Changes to a minibinder against a clan AA aspartic protease

The target is a clan AA aspartic protease from Chloroflexota.

Target sequence: MADAENLICWDSEDIFAIGVLLKTPGGQFHADAEELVELDTGYGGDVLVPWEMYVDLELYGWEYPEEQWSVGISVSGEEFEMPLSRGVLVVPRLGREFDVQIDTFEGNEQFLIGRGFIRRHRVLLDGPGSRVCFFAESE

Starting binder: MSEDYKFRVIAPANKKLKRFKVKSDEELLELIEKLKSENEELHVVIQSDLPPEELEELLKKLKNGEPVGPPYELGGLTVIVIRMFRRR

All structures and binding outcomes here are computed predictions, and none has been measured.

1. I10R+L17I+Q47E alters the binder's Ile10, which rests on target Tyr60; Leu17, which packs against target Trp51, Tyr54, Val55 and Tyr60; and Gln47, which hydrogen-bonds to the target's Glu63 backbone. The variant is predicted to bind less tightly than the starting design, our incumbent. No reliable pose emerges. New charges beside an aromatic patch and a reshaped side chain within it are all plausible causes.

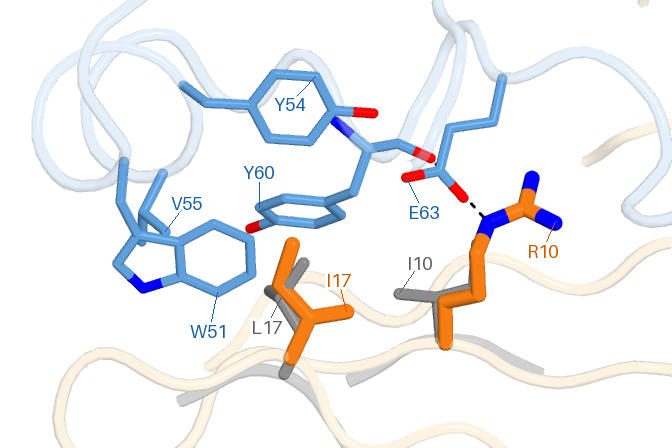
L17I and I10R near target Trp51, Tyr54, Val55 and Tyr60, with old side chains gray, new ones orange and target residues blue. Only one of the repeated predictions is pictured each time, with dashes for its possible hydrogen bonds; the discussion ignores those that don't recur across predictions.

2. In K16Q+R19E+G75Q, binder Lys16 starts out paired with target Glu106, Arg19 pairs with Glu63 and lies on Trp69, and Gly75 grazes Tyr64, Pro65 and Gln68. Predicted affinity stands far below the incumbent's. The placement is uncertain, but stripping positive charge and adding a carboxylate should suit this acidic surface poorly.

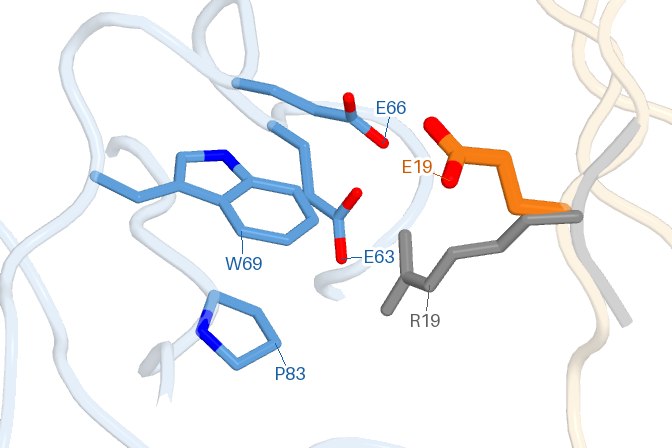
R19E, laid onto the earlier pose, with target Glu63, Glu66 and Trp69.

3. I10M+K15P+Y72M replaces Ile10, on target Tyr60; Lys15, which makes a backbone hydrogen bond to target Trp51 and a salt bridge to Glu52; and Tyr72, which hydrogen-bonds to the target's Gly61 backbone and packs against Trp62. The computed result is a large loss, with no dependable pose. Proline lacks a backbone NH and methionine lacks the hydroxyl, so either hydrogen bond may suffer.

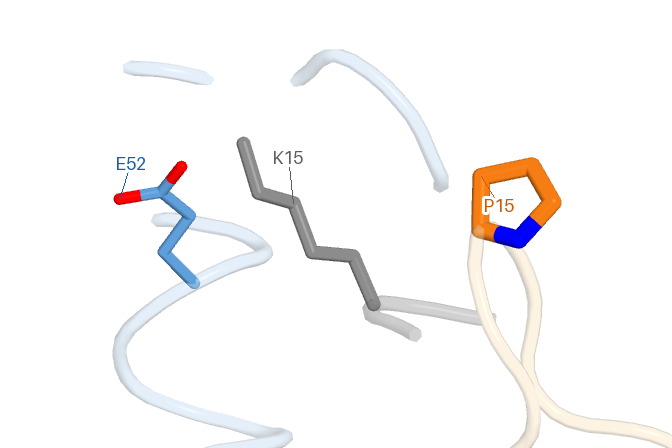
K15P, laid onto the earlier pose, with target Glu52.

4. L17I+K21A+Y72W changes Leu17 on the target's aromatic patch, Lys21 paired with target Glu66, and Tyr72 against target Gly61 and Trp62. This is expected to leave the binder holding much less tightly. It cannot be placed with confidence, and the lost charge, added bulk and shifted branch point cannot be told apart as causes.

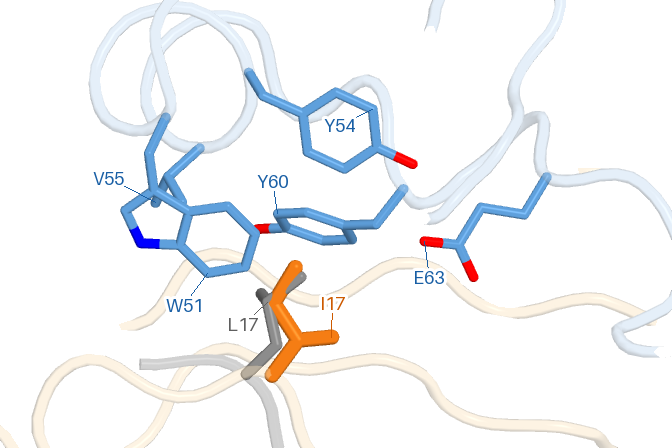
L17I with target Trp51, Tyr54, Val55 and Tyr60.

5. L17W changes only the leucine nestled against target Trp51, Tyr54, Val55 and Tyr60. Modelled affinity falls far below the incumbent's, and no convincing pose remains. The indole is presumably too large for a site that fits leucine, so hydrophobicity alone is not enough.

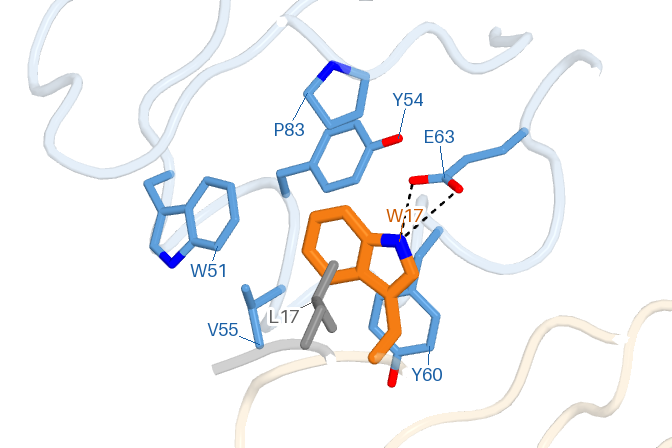
L17W with target Trp51, Tyr54, Val55 and Tyr60.

6. P12V+L17F+L74K replaces Pro12, on target Tyr60; Leu17 again; and Leu74, which packs against target Trp62, Glu63, Tyr64 and Arg86. The prediction is a heavy loss against the incumbent, without a trustworthy pose. Phenylalanine may crowd the site as tryptophan seems to, and lysine would bring positive charge near target Arg86.

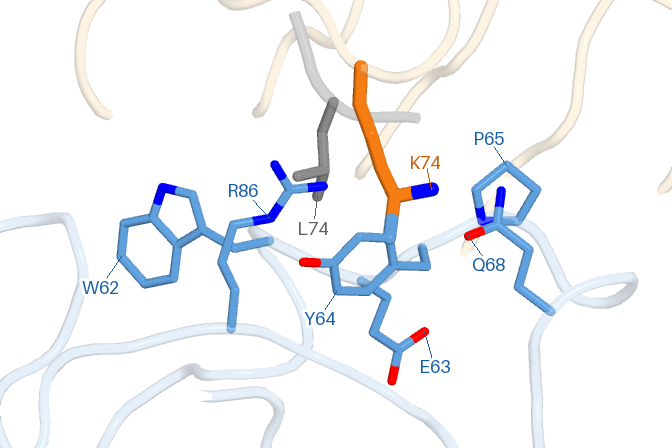
L74K with target Trp62, Glu63, Tyr64 and Arg86.

7. K15H swaps the loop lysine that reaches target Trp51 through its backbone and Glu52 through its charge. The variant is predicted to bind about as tightly as the incumbent, which stays. His15 keeps the hydrogen bond and loses the salt bridge, suggesting that this ion pair contributes little.

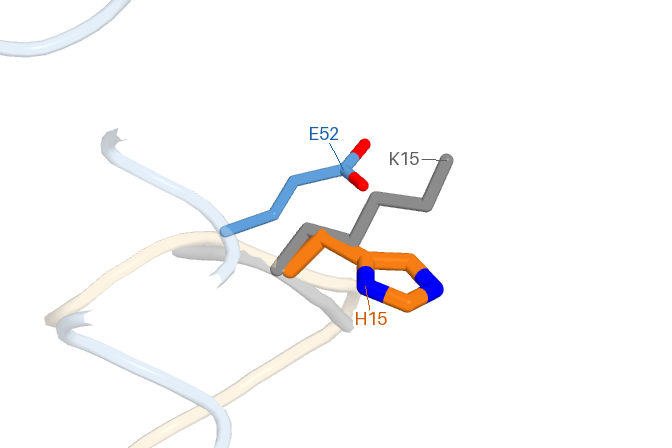
K15H with target Glu52.

8. K16Y+L17F+Q47M replaces Lys16, paired with target Glu106; Leu17, on the aromatic patch; and Gln47, bonded to the target's Glu63 backbone. Expected affinity sits far below the incumbent's. No pose is credible. Tyrosine and methionine cannot reproduce the old polar contacts, and a ring at binder position 17 is again suspect.

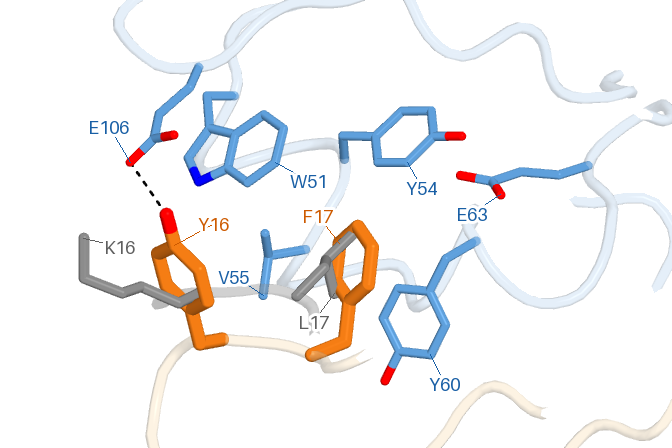
L17F and K16Y with target Trp51, Tyr54, Tyr60 and Glu106.

9. L74I alters the strand leucine lying against target Trp62, Glu63, Tyr64 and Arg86. The computed result is a large gain, and this becomes the incumbent. Ile74 retains Trp62, Tyr64 and Arg86 but leaves Glu63, while binder Tyr72 now also packs on target Gly61. Beta-branched residues favor strands, so isoleucine may steady this one, though the contacts hardly explain so large an effect.

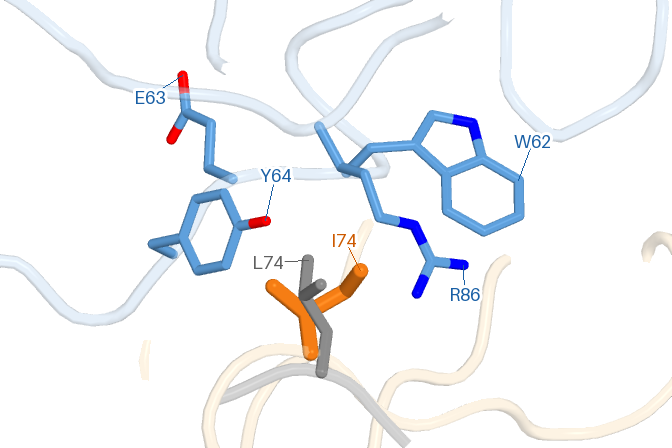
L74I with target Trp62, Glu63, Tyr64 and Arg86.

10. Y5L+L17P+L77Y changes Tyr5, which only brushes target Glu66; Leu17, on the aromatic patch; and Leu77, on target Pro65. Modelled binding is much weaker than the incumbent's. Leu5 makes no lasting contact, and Tyr77 keeps Pro65 and adds a hydrogen bond to target Glu67. Pro17, however, reaches only Tyr60. The binder also loses Lys15's bond to Trp51, Arg8's packing on Glu66 and Val45's on Tyr60, perhaps because proline distorts its strand.

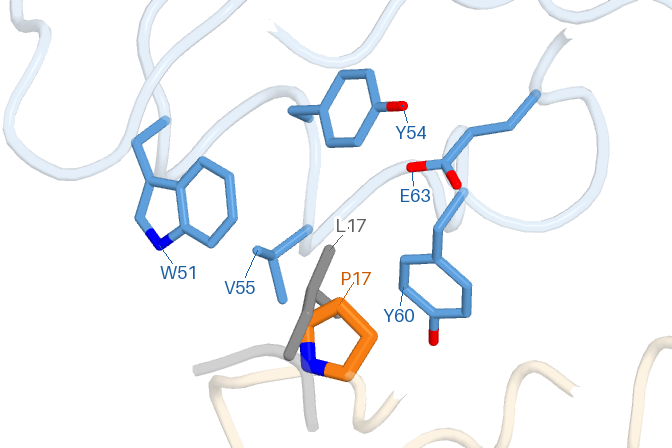
L17P with target Trp51, Tyr54, Val55 and Tyr60.

11. H43I+Y72H+L77V replaces His43, on target Glu58; Tyr72, against target Gly61 and Trp62; and Leu77, on target Pro65. Predicted affinity stands above the incumbent's, and all three changes carry forward. Ile43 only skims Glu58 and Tyr60, His72 preserves the Gly61 hydrogen bond and Trp62 packing, and Val77 stays on Pro65. Binder Gly75 gains a backbone hydrogen bond to target Gln68. Smaller side chains may let these strands settle closer, but no single change can be credited.

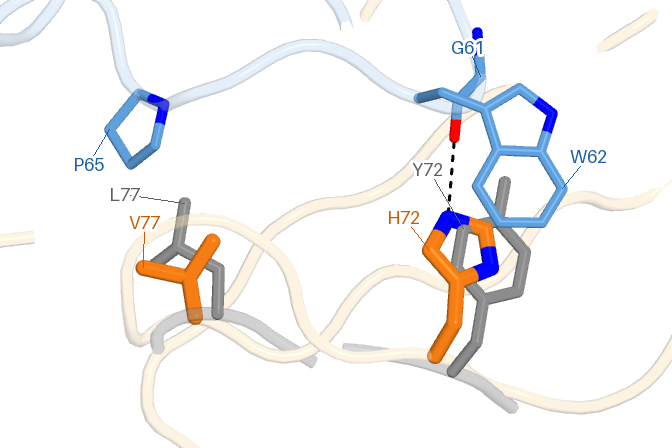
Y72H and L77V with target Gly61, Trp62 and Pro65.

12. In R8K+R19L+V79A, the outgoing Arg8 pairs with target Glu66 and Glu67, Arg19 engages Glu63 and Trp69, and Val79 sits at the fringe of Gly61. The modelled outcome is a severe loss, with no reliable pose. Leucine cannot make Arg19's salt bridge, and lysine may span neighboring carboxylates less well than arginine.

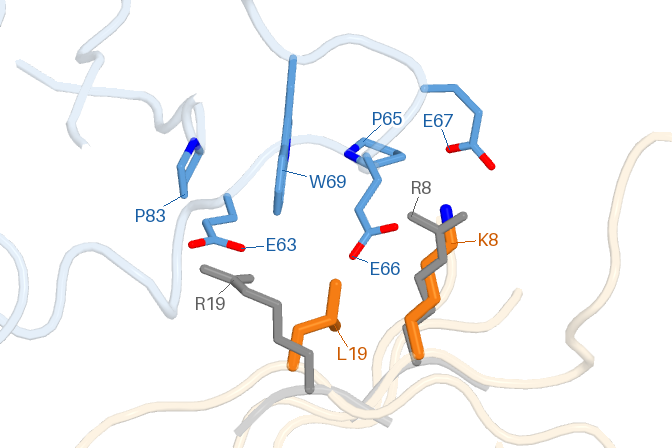
R19L and R8K, laid onto the earlier pose, with target Glu63, Glu66, Glu67 and Trp69.

13. H72A+V77M+V79H changes His72, against target Gly61 and Trp62; Val77, on target Pro65; and Val79, just touching target Gly61. The variant is expected to bind far less tightly, and its position is unresolved. Alanine offers neither a ring nor a side-chain hydrogen bond, while the larger replacements may crowd the interface.

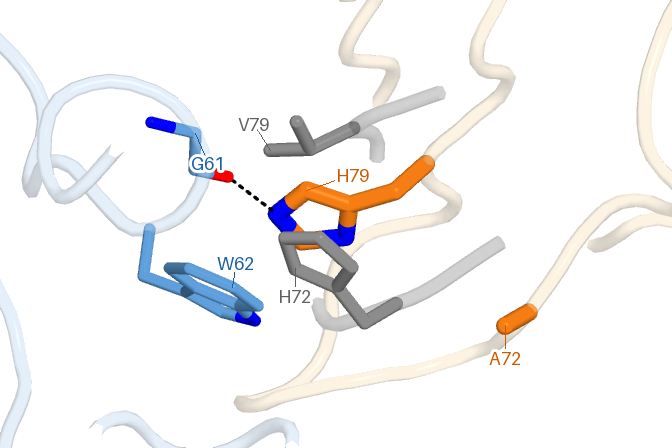
V79H and H72A with target Gly61 and Trp62.

14. K21L+G75A+R83H alters Lys21, now only grazing target Glu66; Gly75, backbone-bonded to target Gln68; and Arg83, which has no steady contact. Computed affinity drops far below the incumbent's. The binder shifts: Ala75 merely brushes target Arg86, while Leu21 and His83 make no stable contact. Binder Arg8 trades Glu67 for Glu63, and Gln47 takes up the Gly61 hydrogen bond that His72 loses. The loop may need glycine's flexibility, although this variant does not isolate that.

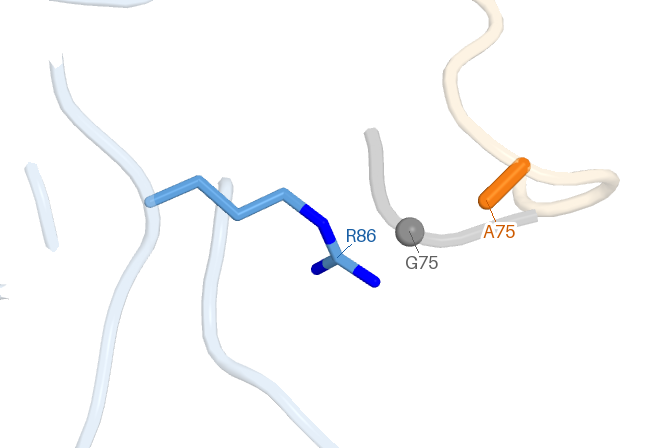
G75A with target Arg86, the old binder laid onto the new pose.

15. K15R+L42V+G65P replaces Lys15, bonded to target Trp51 and now paired with Asp56, along with the binder's Leu42 and Gly65, neither in steady contact. The predicted result is a gain, giving a new incumbent. Arg15 keeps the backbone bond, pairs with both Glu52 and Asp56 and packs on Val55, and binder Ile43 settles on target Glu58. Val42 and Pro65 stay off the target but could stiffen the binder, so arginine need not be the cause.

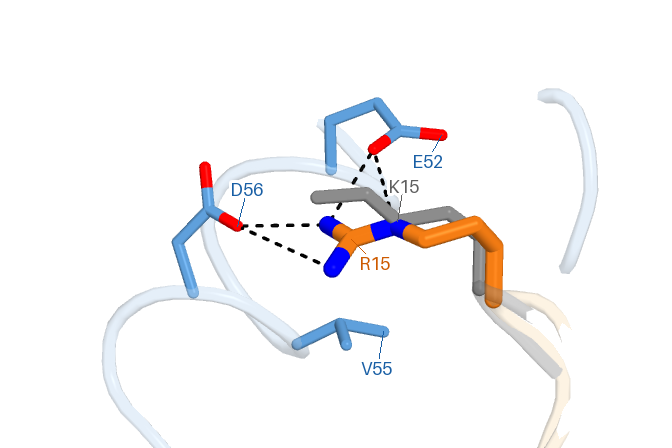
K15R with target Glu52, Val55 and Asp56.

16. R15T removes the arginine that contacts target Trp51, Glu52, Val55 and Asp56. Computed binding is about as tight as before, and the incumbent stays. Thr15 keeps only the backbone bond to Trp51, and binder Lys16 slips off target Glu106. As with histidine, the salt bridges at this position appear dispensable.

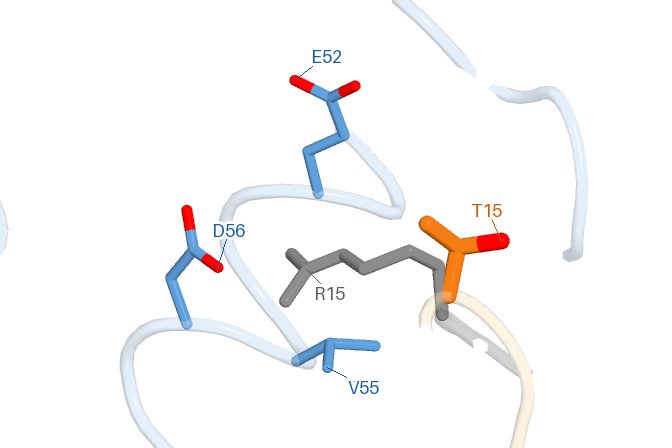
R15T with target Glu52, Val55 and Asp56.

The best design is variant 15, carrying K15R+L42V+H43I+G65P+Y72H+L74I+L77V. It has a confidently modelled interface and is predicted to bind far better than the start.

Final binder: MSEDYKFRVIAPANRKLKRFKVKSDEELLELIEKLKSENEEVIVVIQSDLPPEELEELLKKLKNPEPVGPPHEIGGVTVIVIRMFRRR

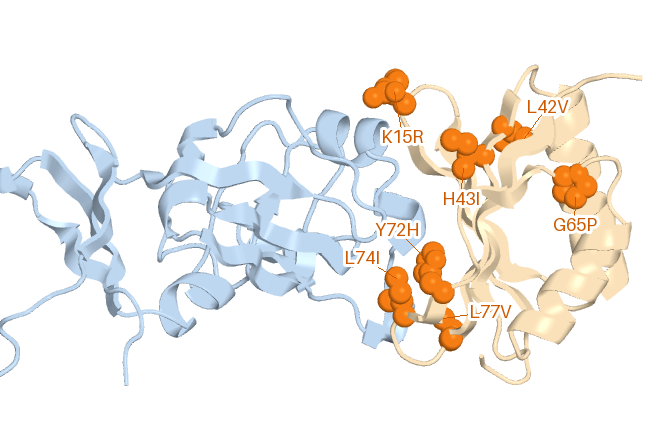
The final complex, target pale blue and binder pale orange, with side chains that differ from the start as orange spheres.

The predictions favor close-fitting nonpolar side chains over the target's aromatic residues. Binder Leu17 suits Trp51, Tyr54 and Tyr60, with Ile10, Pro12 and Val45 also covering Tyr60. Isoleucine at 74, against Trp62 and Tyr64, is the only improvement traced to a single change. Nearby, the favored combination has His72 bonding to the target's Gly61 backbone, Gly75 bonding to Gln68 and a compact Val77 on target Pro65, while Gln47 holds the Glu63 backbone.

For the target's acidic residues, the models favor keeping binder Arg8, Arg19 and Lys21 opposite Glu67, Glu63 and Glu66, though none was tested alone. Position 15 accepts lysine, arginine, histidine or threonine, all of which keep the backbone bond to target Trp51. The predictions argue most directly against tryptophan at 17. From combined changes, they also caution against other replacements of Leu17, proline at 15, lysine at 74, a side chain at 75, a bulkier residue at 77 and loss of the positive charge at 19.